# Side-chain replacements in a minibinder against a CheW-like protein

The target is a CheW-like domain-containing protein from a SAR324 bacterium.

Target sequence: MQNSNLVVSVDNNQQASSYQFVSFRVAGELFGVSILDVKEVTPMINITPVYHAPEEVLGYVNIRGEIHLVLDPRLILGLPAKKPDENSRIVIFKPTIAAPMGILVDHMEDVIEVRAHEVEQSGSIQGSSQGDNLNSQMISGICKLEKELLVVLNARNFLRKSSVS

Starting binder sequence: SRRRRARRKVRELIEFLREEGAAEELIERAEEIARLLGDPGTPEERIIEALADQIRRAKSFPEWLAAFPLIAPYLNNAPEEEIERLREAIA

Every complex described here is a model, and every binding outcome is a prediction drawn from such models, not a measurement.

## Helix 4 and the target's hydrophobic surface

The first candidate combines F16M, F68L and A91I, and comes out behind the starting sequence in the prediction. Originally, binder Phe68 on helix 4 rests on target Ile67, Leu69 and Ala99, Phe16 on helix 1 meets target Ile97, and the terminal Ala91 grazes target His52. The altered binder cannot be placed reliably, so lost aromatic packing is only a possible explanation.

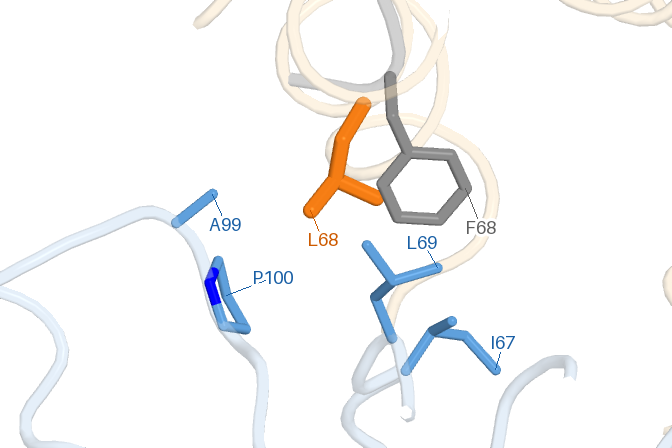
F68L is shown with the old side chain in gray, the new one in orange, and target Ile67, Leu69, Ala99 and Pro100 in blue. In every panel, a dashed line is a polar contact in that particular model; a bond that most other predictions lack is treated as absent in the text.

With E12T, P62L and L75Y, predicted affinity is lower. In the parent sequence, Leu75 lies against target Ile67, Pro62 only brushes target Ser162, and Glu12 has no steady partner. The new complex is too uncertain to show which replacement is responsible.

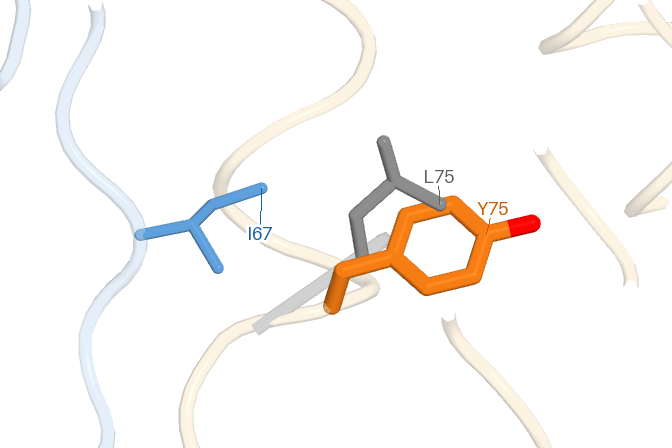
L75Y is shown beside target Ile67.

F61Y, L65P and N76Q, all on helix 4, make a poorer predicted binder. The parent's Phe61 sits among target Pro54, Glu56, Val57, Leu71 and Leu134, and its Leu65 meets target Leu159. Its Asn76 lies against target Glu66 and hydrogen-bonds to the backbone of target Ile67. Proline could disrupt the helix, but no dependable model emerges to confirm that.

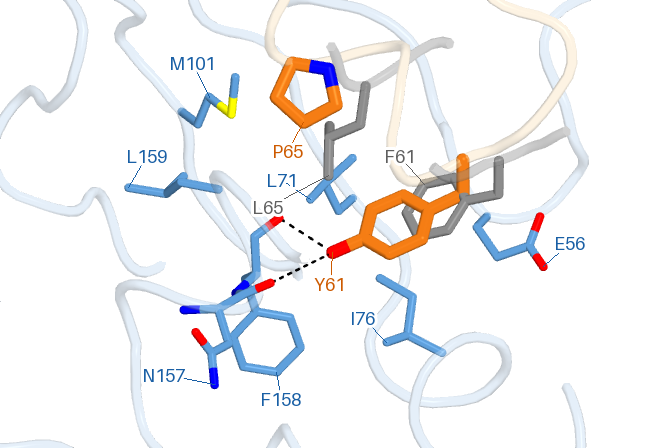
F61Y and L65P appear with target residues including Glu56, Leu71 and Leu159.

F61E alone is predicted to bind more weakly. Its position on the target is unresolved, but the loss belongs to a single replacement. A carboxylate probably pays a desolvation cost on the largely nonpolar patch that the phenyl ring covers.

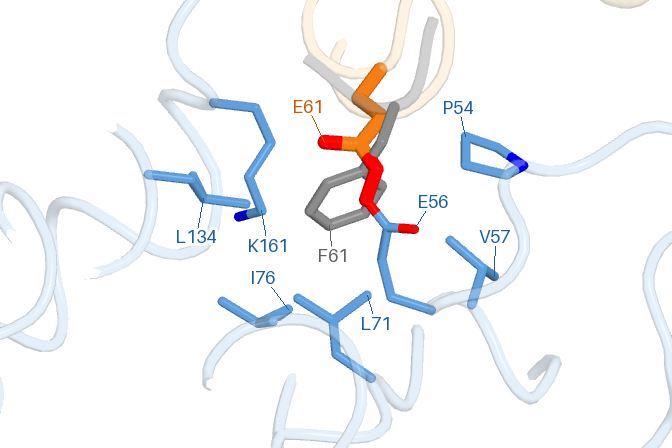
F61E is shown among target residues including Pro54, Glu56, Val57 and Leu71.

The candidate carrying I55A, F61R and W64Y falls behind in the prediction. The parent's Trp64 spreads across target Val50, Ala53, Pro54, Val57 and Leu69, while its Ile55 on helix 3 makes no lasting contact. A charge at 61 and a smaller ring at 64 could both cost hydrophobic packing, though the new contacts cannot be read reliably.

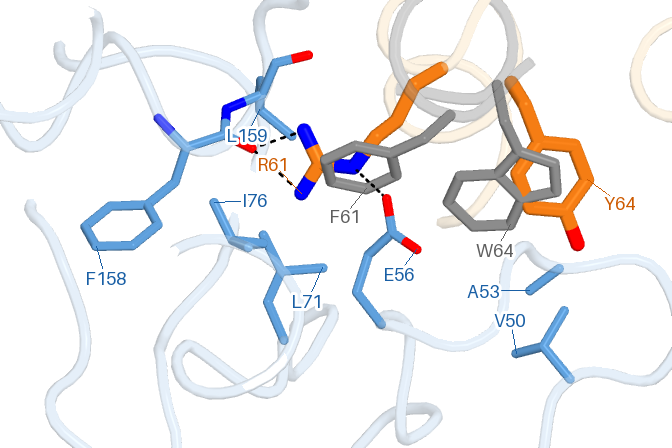
F61R and W64Y appear with target residues including Val50, Ala53, Glu56 and Leu71.

Pairing F61Y with N77Q lowers predicted affinity. Binder Asn77 originally touches target Gly65 and shares a backbone hydrogen bond with it, which glutamine could in principle keep. Tyrosine's hydroxyl may suit the patch around position 61 poorly, but F61Y is never tested alone and this complex is poorly defined.

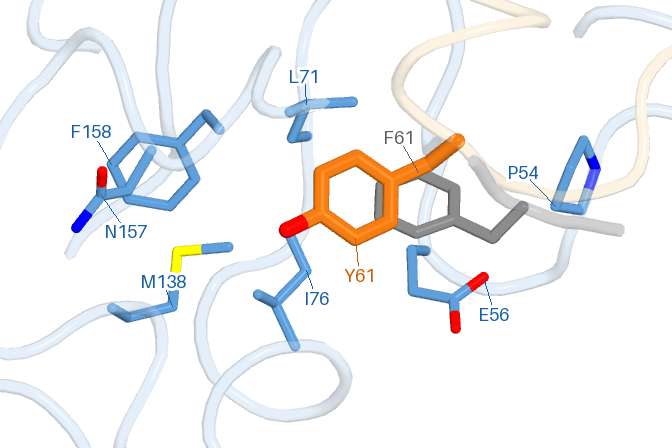
F61Y is shown with target residues including Pro54, Glu56, Leu71 and Phe158.

## Helix 5 and the middle of helix 4

I90T leaves predicted affinity about the same. On helix 5, isoleucine's packing against target His52 gives way to a hydrogen bond from the binder backbone, and binder Arg87 gains a hydrogen bond to target Tyr51. These changes may offset each other, and the starting sequence remains the parent.

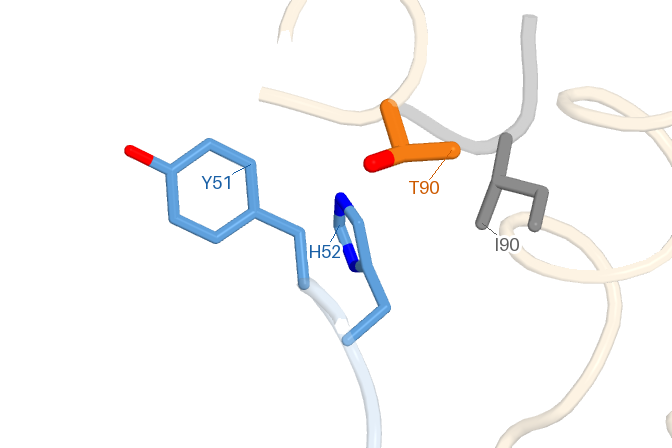
I90T is shown beside target Tyr51 and His52.

E12S with F68V is a poorer predicted binder, and has no well-defined placement. Valine is short and less comfortable in a helix, so it may fail to span target Ile67, Leu69 and Ala99 as phenylalanine does. Binder Glu12 lacks a steady contact, making position 68 the likelier cause.

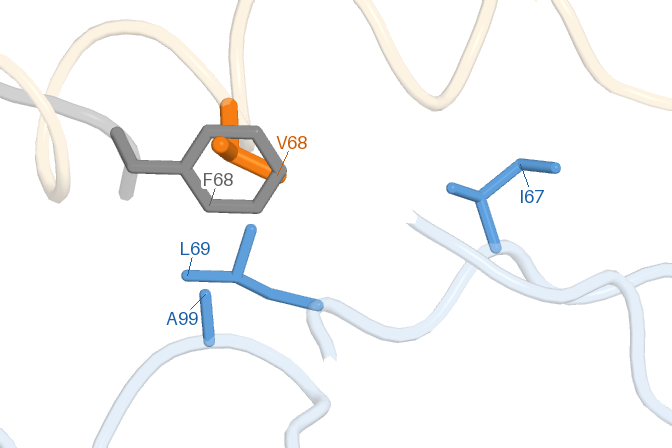
F68V appears with target Ile67, Leu69 and Ala99.

P69F is predicted to bind far more tightly and becomes the parent sequence. Proline reaches only target Ala99, whereas phenylalanine covers target Leu69, Ala99, Pro100 and Leu159. The ring probably fills unused hydrophobic space, and removing proline may also steady helix 4. Elsewhere, binder Trp64 gains a hydrogen bond to the backbone of target His52, binder Ile55 reaches that histidine, and binder Pro62 settles against target Ser162.

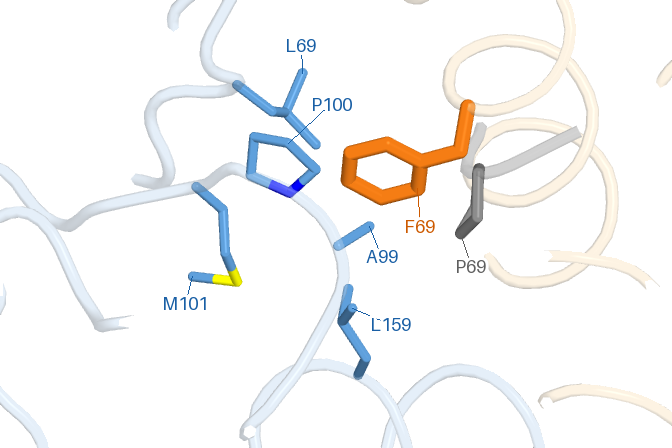
P69F is shown with target Leu69, Ala99, Pro100, Met101 and Leu159.

F68Y and I90L together come out far behind this new parent in the prediction. Binder Phe68 contacts target Tyr60, Ile67 and Leu69, but tyrosine keeps only the last. Binder Leu90 retains a backbone hydrogen bond to target His52, with its packing shifted there from target Tyr51. Despite contacts gained elsewhere, the added hydroxyl may displace the ring at 68, although the two replacements are not separated.

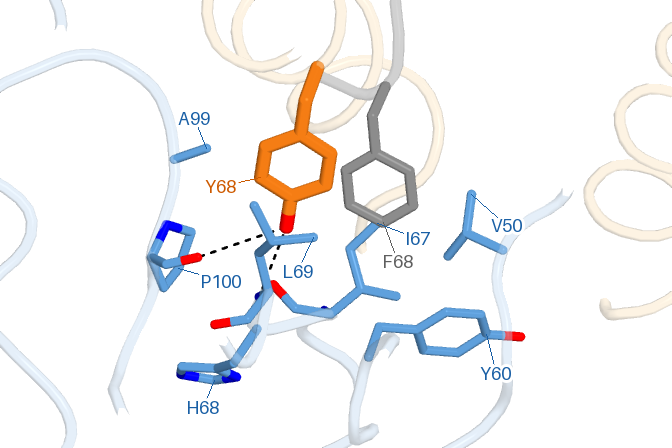
F68Y appears with target residues including Tyr60, Ile67 and Leu69.

With F69L and N76Q, predicted affinity is much lower. The binder's new leucine touches only target Ala99, as proline did. Binder Gln76 hydrogen-bonds to the target backbone at Gly65 instead of Ile67, and neighbouring binder Asn77 loses its hold on that glycine. Both the reduced hydrophobic coverage and the rearranged hydrogen bonds could contribute.

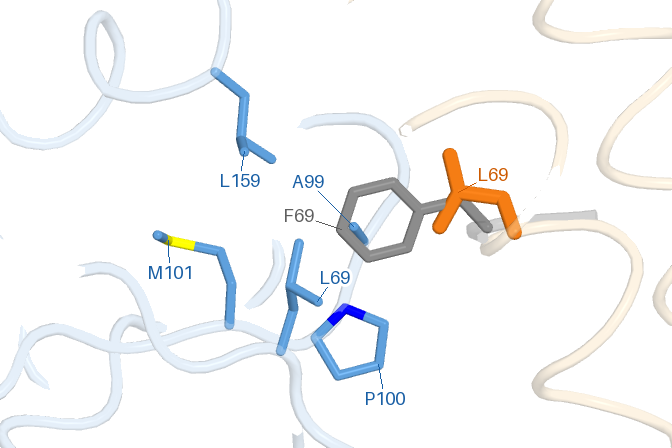
F69L is shown with target Leu69, Ala99, Pro100, Met101 and Leu159.

I90F comes out level in the prediction and is not kept. Like isoleucine, phenylalanine leans on target Tyr51 while its backbone hydrogen-bonds to target His52. Together with the threonine result, this suggests a fairly tolerant position.

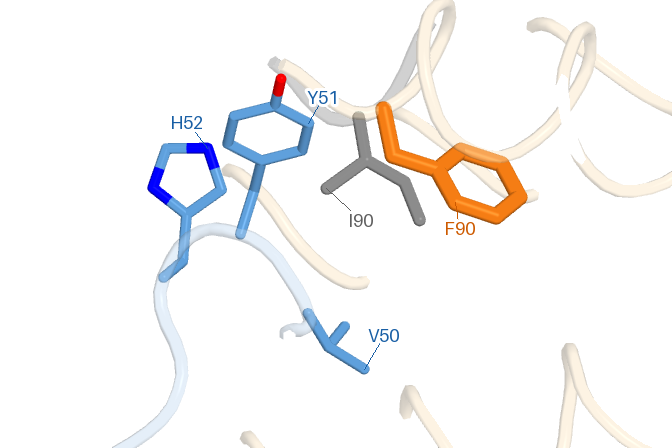
I90F appears beside target Val50, Tyr51 and His52.

The combination of F69L and A72R is a much poorer predicted binder, with no trustworthy arrangement on the target. The parent's small Ala72 sits against target Ile67, where arginine could be too bulky and polar. Both candidates containing F69L fare badly, which points to the ring's value without isolating it.

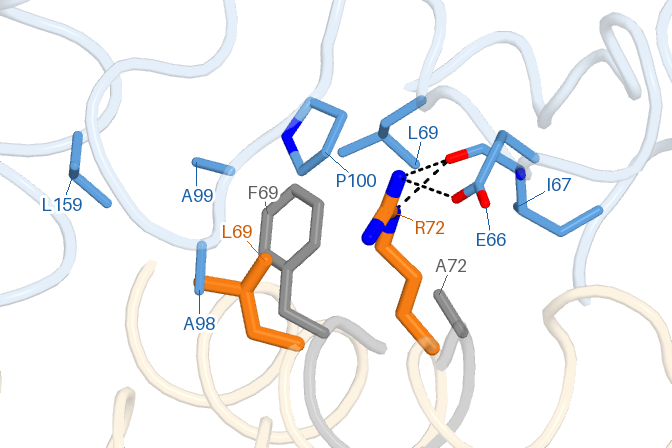
F69L and A72R are shown with target residues including Ile67, Leu69, Ala99 and Leu159.

## The rim of the interface

A22F with A91R comes out ahead in the prediction, and both loop replacements enter the parent sequence. Binder Phe22 reaches target Lys161, where alanine had no steady contact. Arg91 lies against target Tyr51 as alanine did, perhaps offering more surface. Binder Arg87 also gains target Tyr60, while binder Ile55 and Pro62 lose their packing. Either replacement could account for the gain.

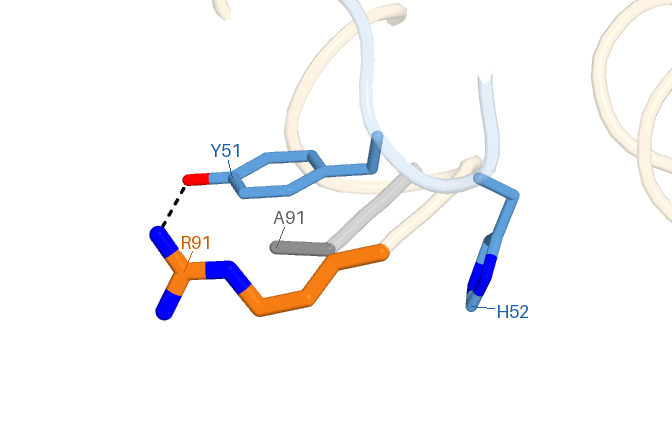
A91R is shown beside target Tyr51 and His52.

P62E, L75Y and I83K together raise predicted affinity, and all are carried forward. Where Leu75 now only skims target Ile67, tyrosine rests against it and hydrogen-bonds to target Tyr60. Binder Glu62 makes only glancing contacts, though its charge may complement target Arg160 and Lys161, and Lys83 on helix 5 has no steady partner.

The surroundings shift too: binder Phe22 moves from target Lys161 to Arg160, and binder Asn77 loses its hydrogen bond to target Gly65. Tyr75 offers the most visible explanation, but it also appeared in an earlier, poorer candidate, so any benefit may depend on the accompanying residues.

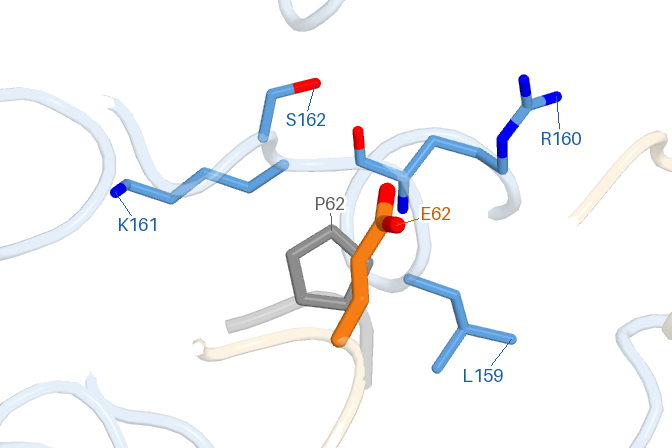
P62E appears with target Leu159, Arg160, Lys161 and Ser162.

E12R with P73L is predicted to bind about as tightly as the parent sequence, which stays in place. Neither original residue has a steady contact. Both new side chains graze target Ala98, and leucine also brushes target Pro100, while binder Ile55, Trp64 and Leu65 lose some packing. Such light touches apparently bring no net benefit.

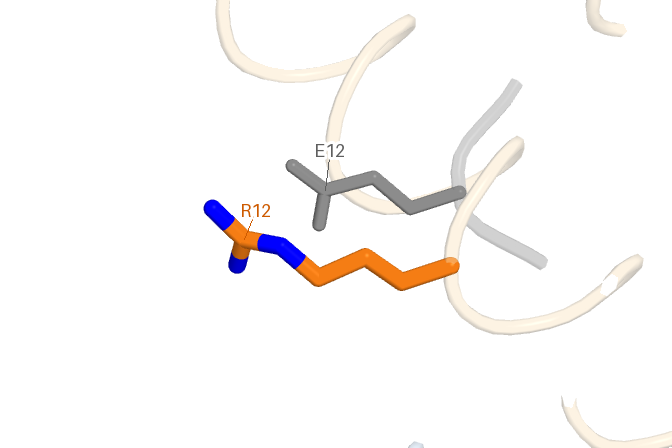
E12R is shown with no target residue near enough to draw.

E12R on its own leaves predicted affinity essentially unchanged and is not adopted. Neither glutamate nor arginine engages the target steadily, which probably explains why reversing this charge on helix 1 matters so little.

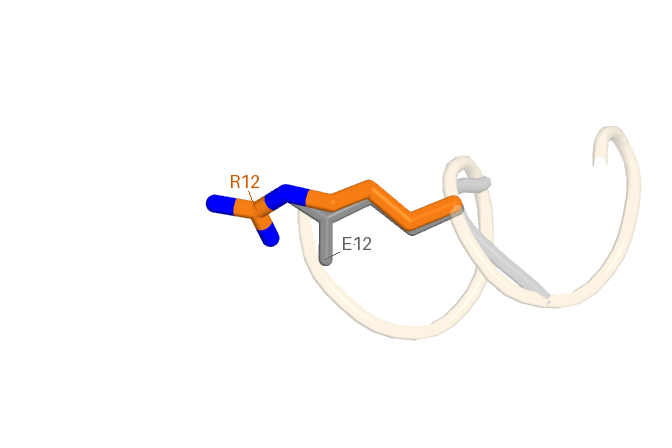
E12R appears without any target residue in drawing range.

## What the target asks of a binder

The best design carries A22F, P62E, P69F, L75Y, I83K and A91R. Its interface is modelled with confidence, and it is predicted to bind far more tightly than the start.

Final binder sequence: SRRRRARRKVRELIEFLREEGFAEELIERAEEIARLLGDPGTPEERIIEALADQIRRAKSFEEWLAAFFLIAPYYNNAPEEEKERLREAIR

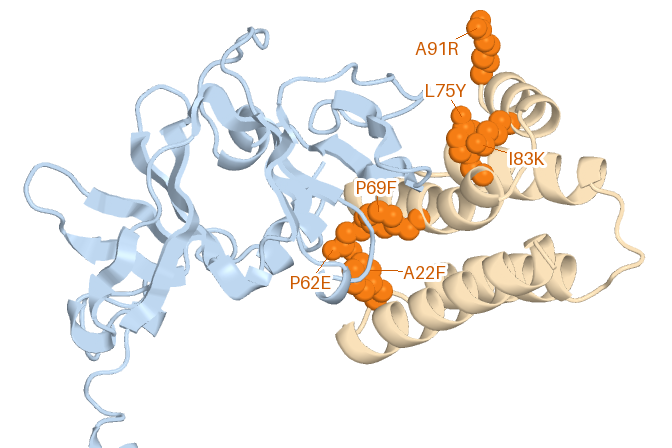
The whole final complex shows the target in pale blue and the binder in pale orange, with side chains that differ from the start as orange spheres.

The predictions favor an aromatic face on helix 4. Binder Phe61 covers target Pro54 and Glu56, Trp64 spans the target loop from Val50 to Val57, and Phe68 meets target Tyr60, Ile67 and Leu69. Binder Phe69, lying on target Leu69, Ala99 and Leu159, supplies the only large gain traceable to a single replacement. Leu65 and the small Ala72 complete the binder's nonpolar face.

Around it, the favored design makes hydrogen bonds from Tyr75 to target Tyr60, from Asn76 to the backbone of target Ile67, and from Arg91 to target Tyr51, though none is tested alone. Binder positions 12 and 90 appear to allow some freedom.

The predictions argue directly against glutamate at binder position 61. Less certainly, because these replacements come in combinations, they disfavor tyrosine or arginine at 61, tyrosine at 64 or 68, smaller aliphatic residues at 68 or 69, proline at 65, arginine at 72 and glutamine at 76.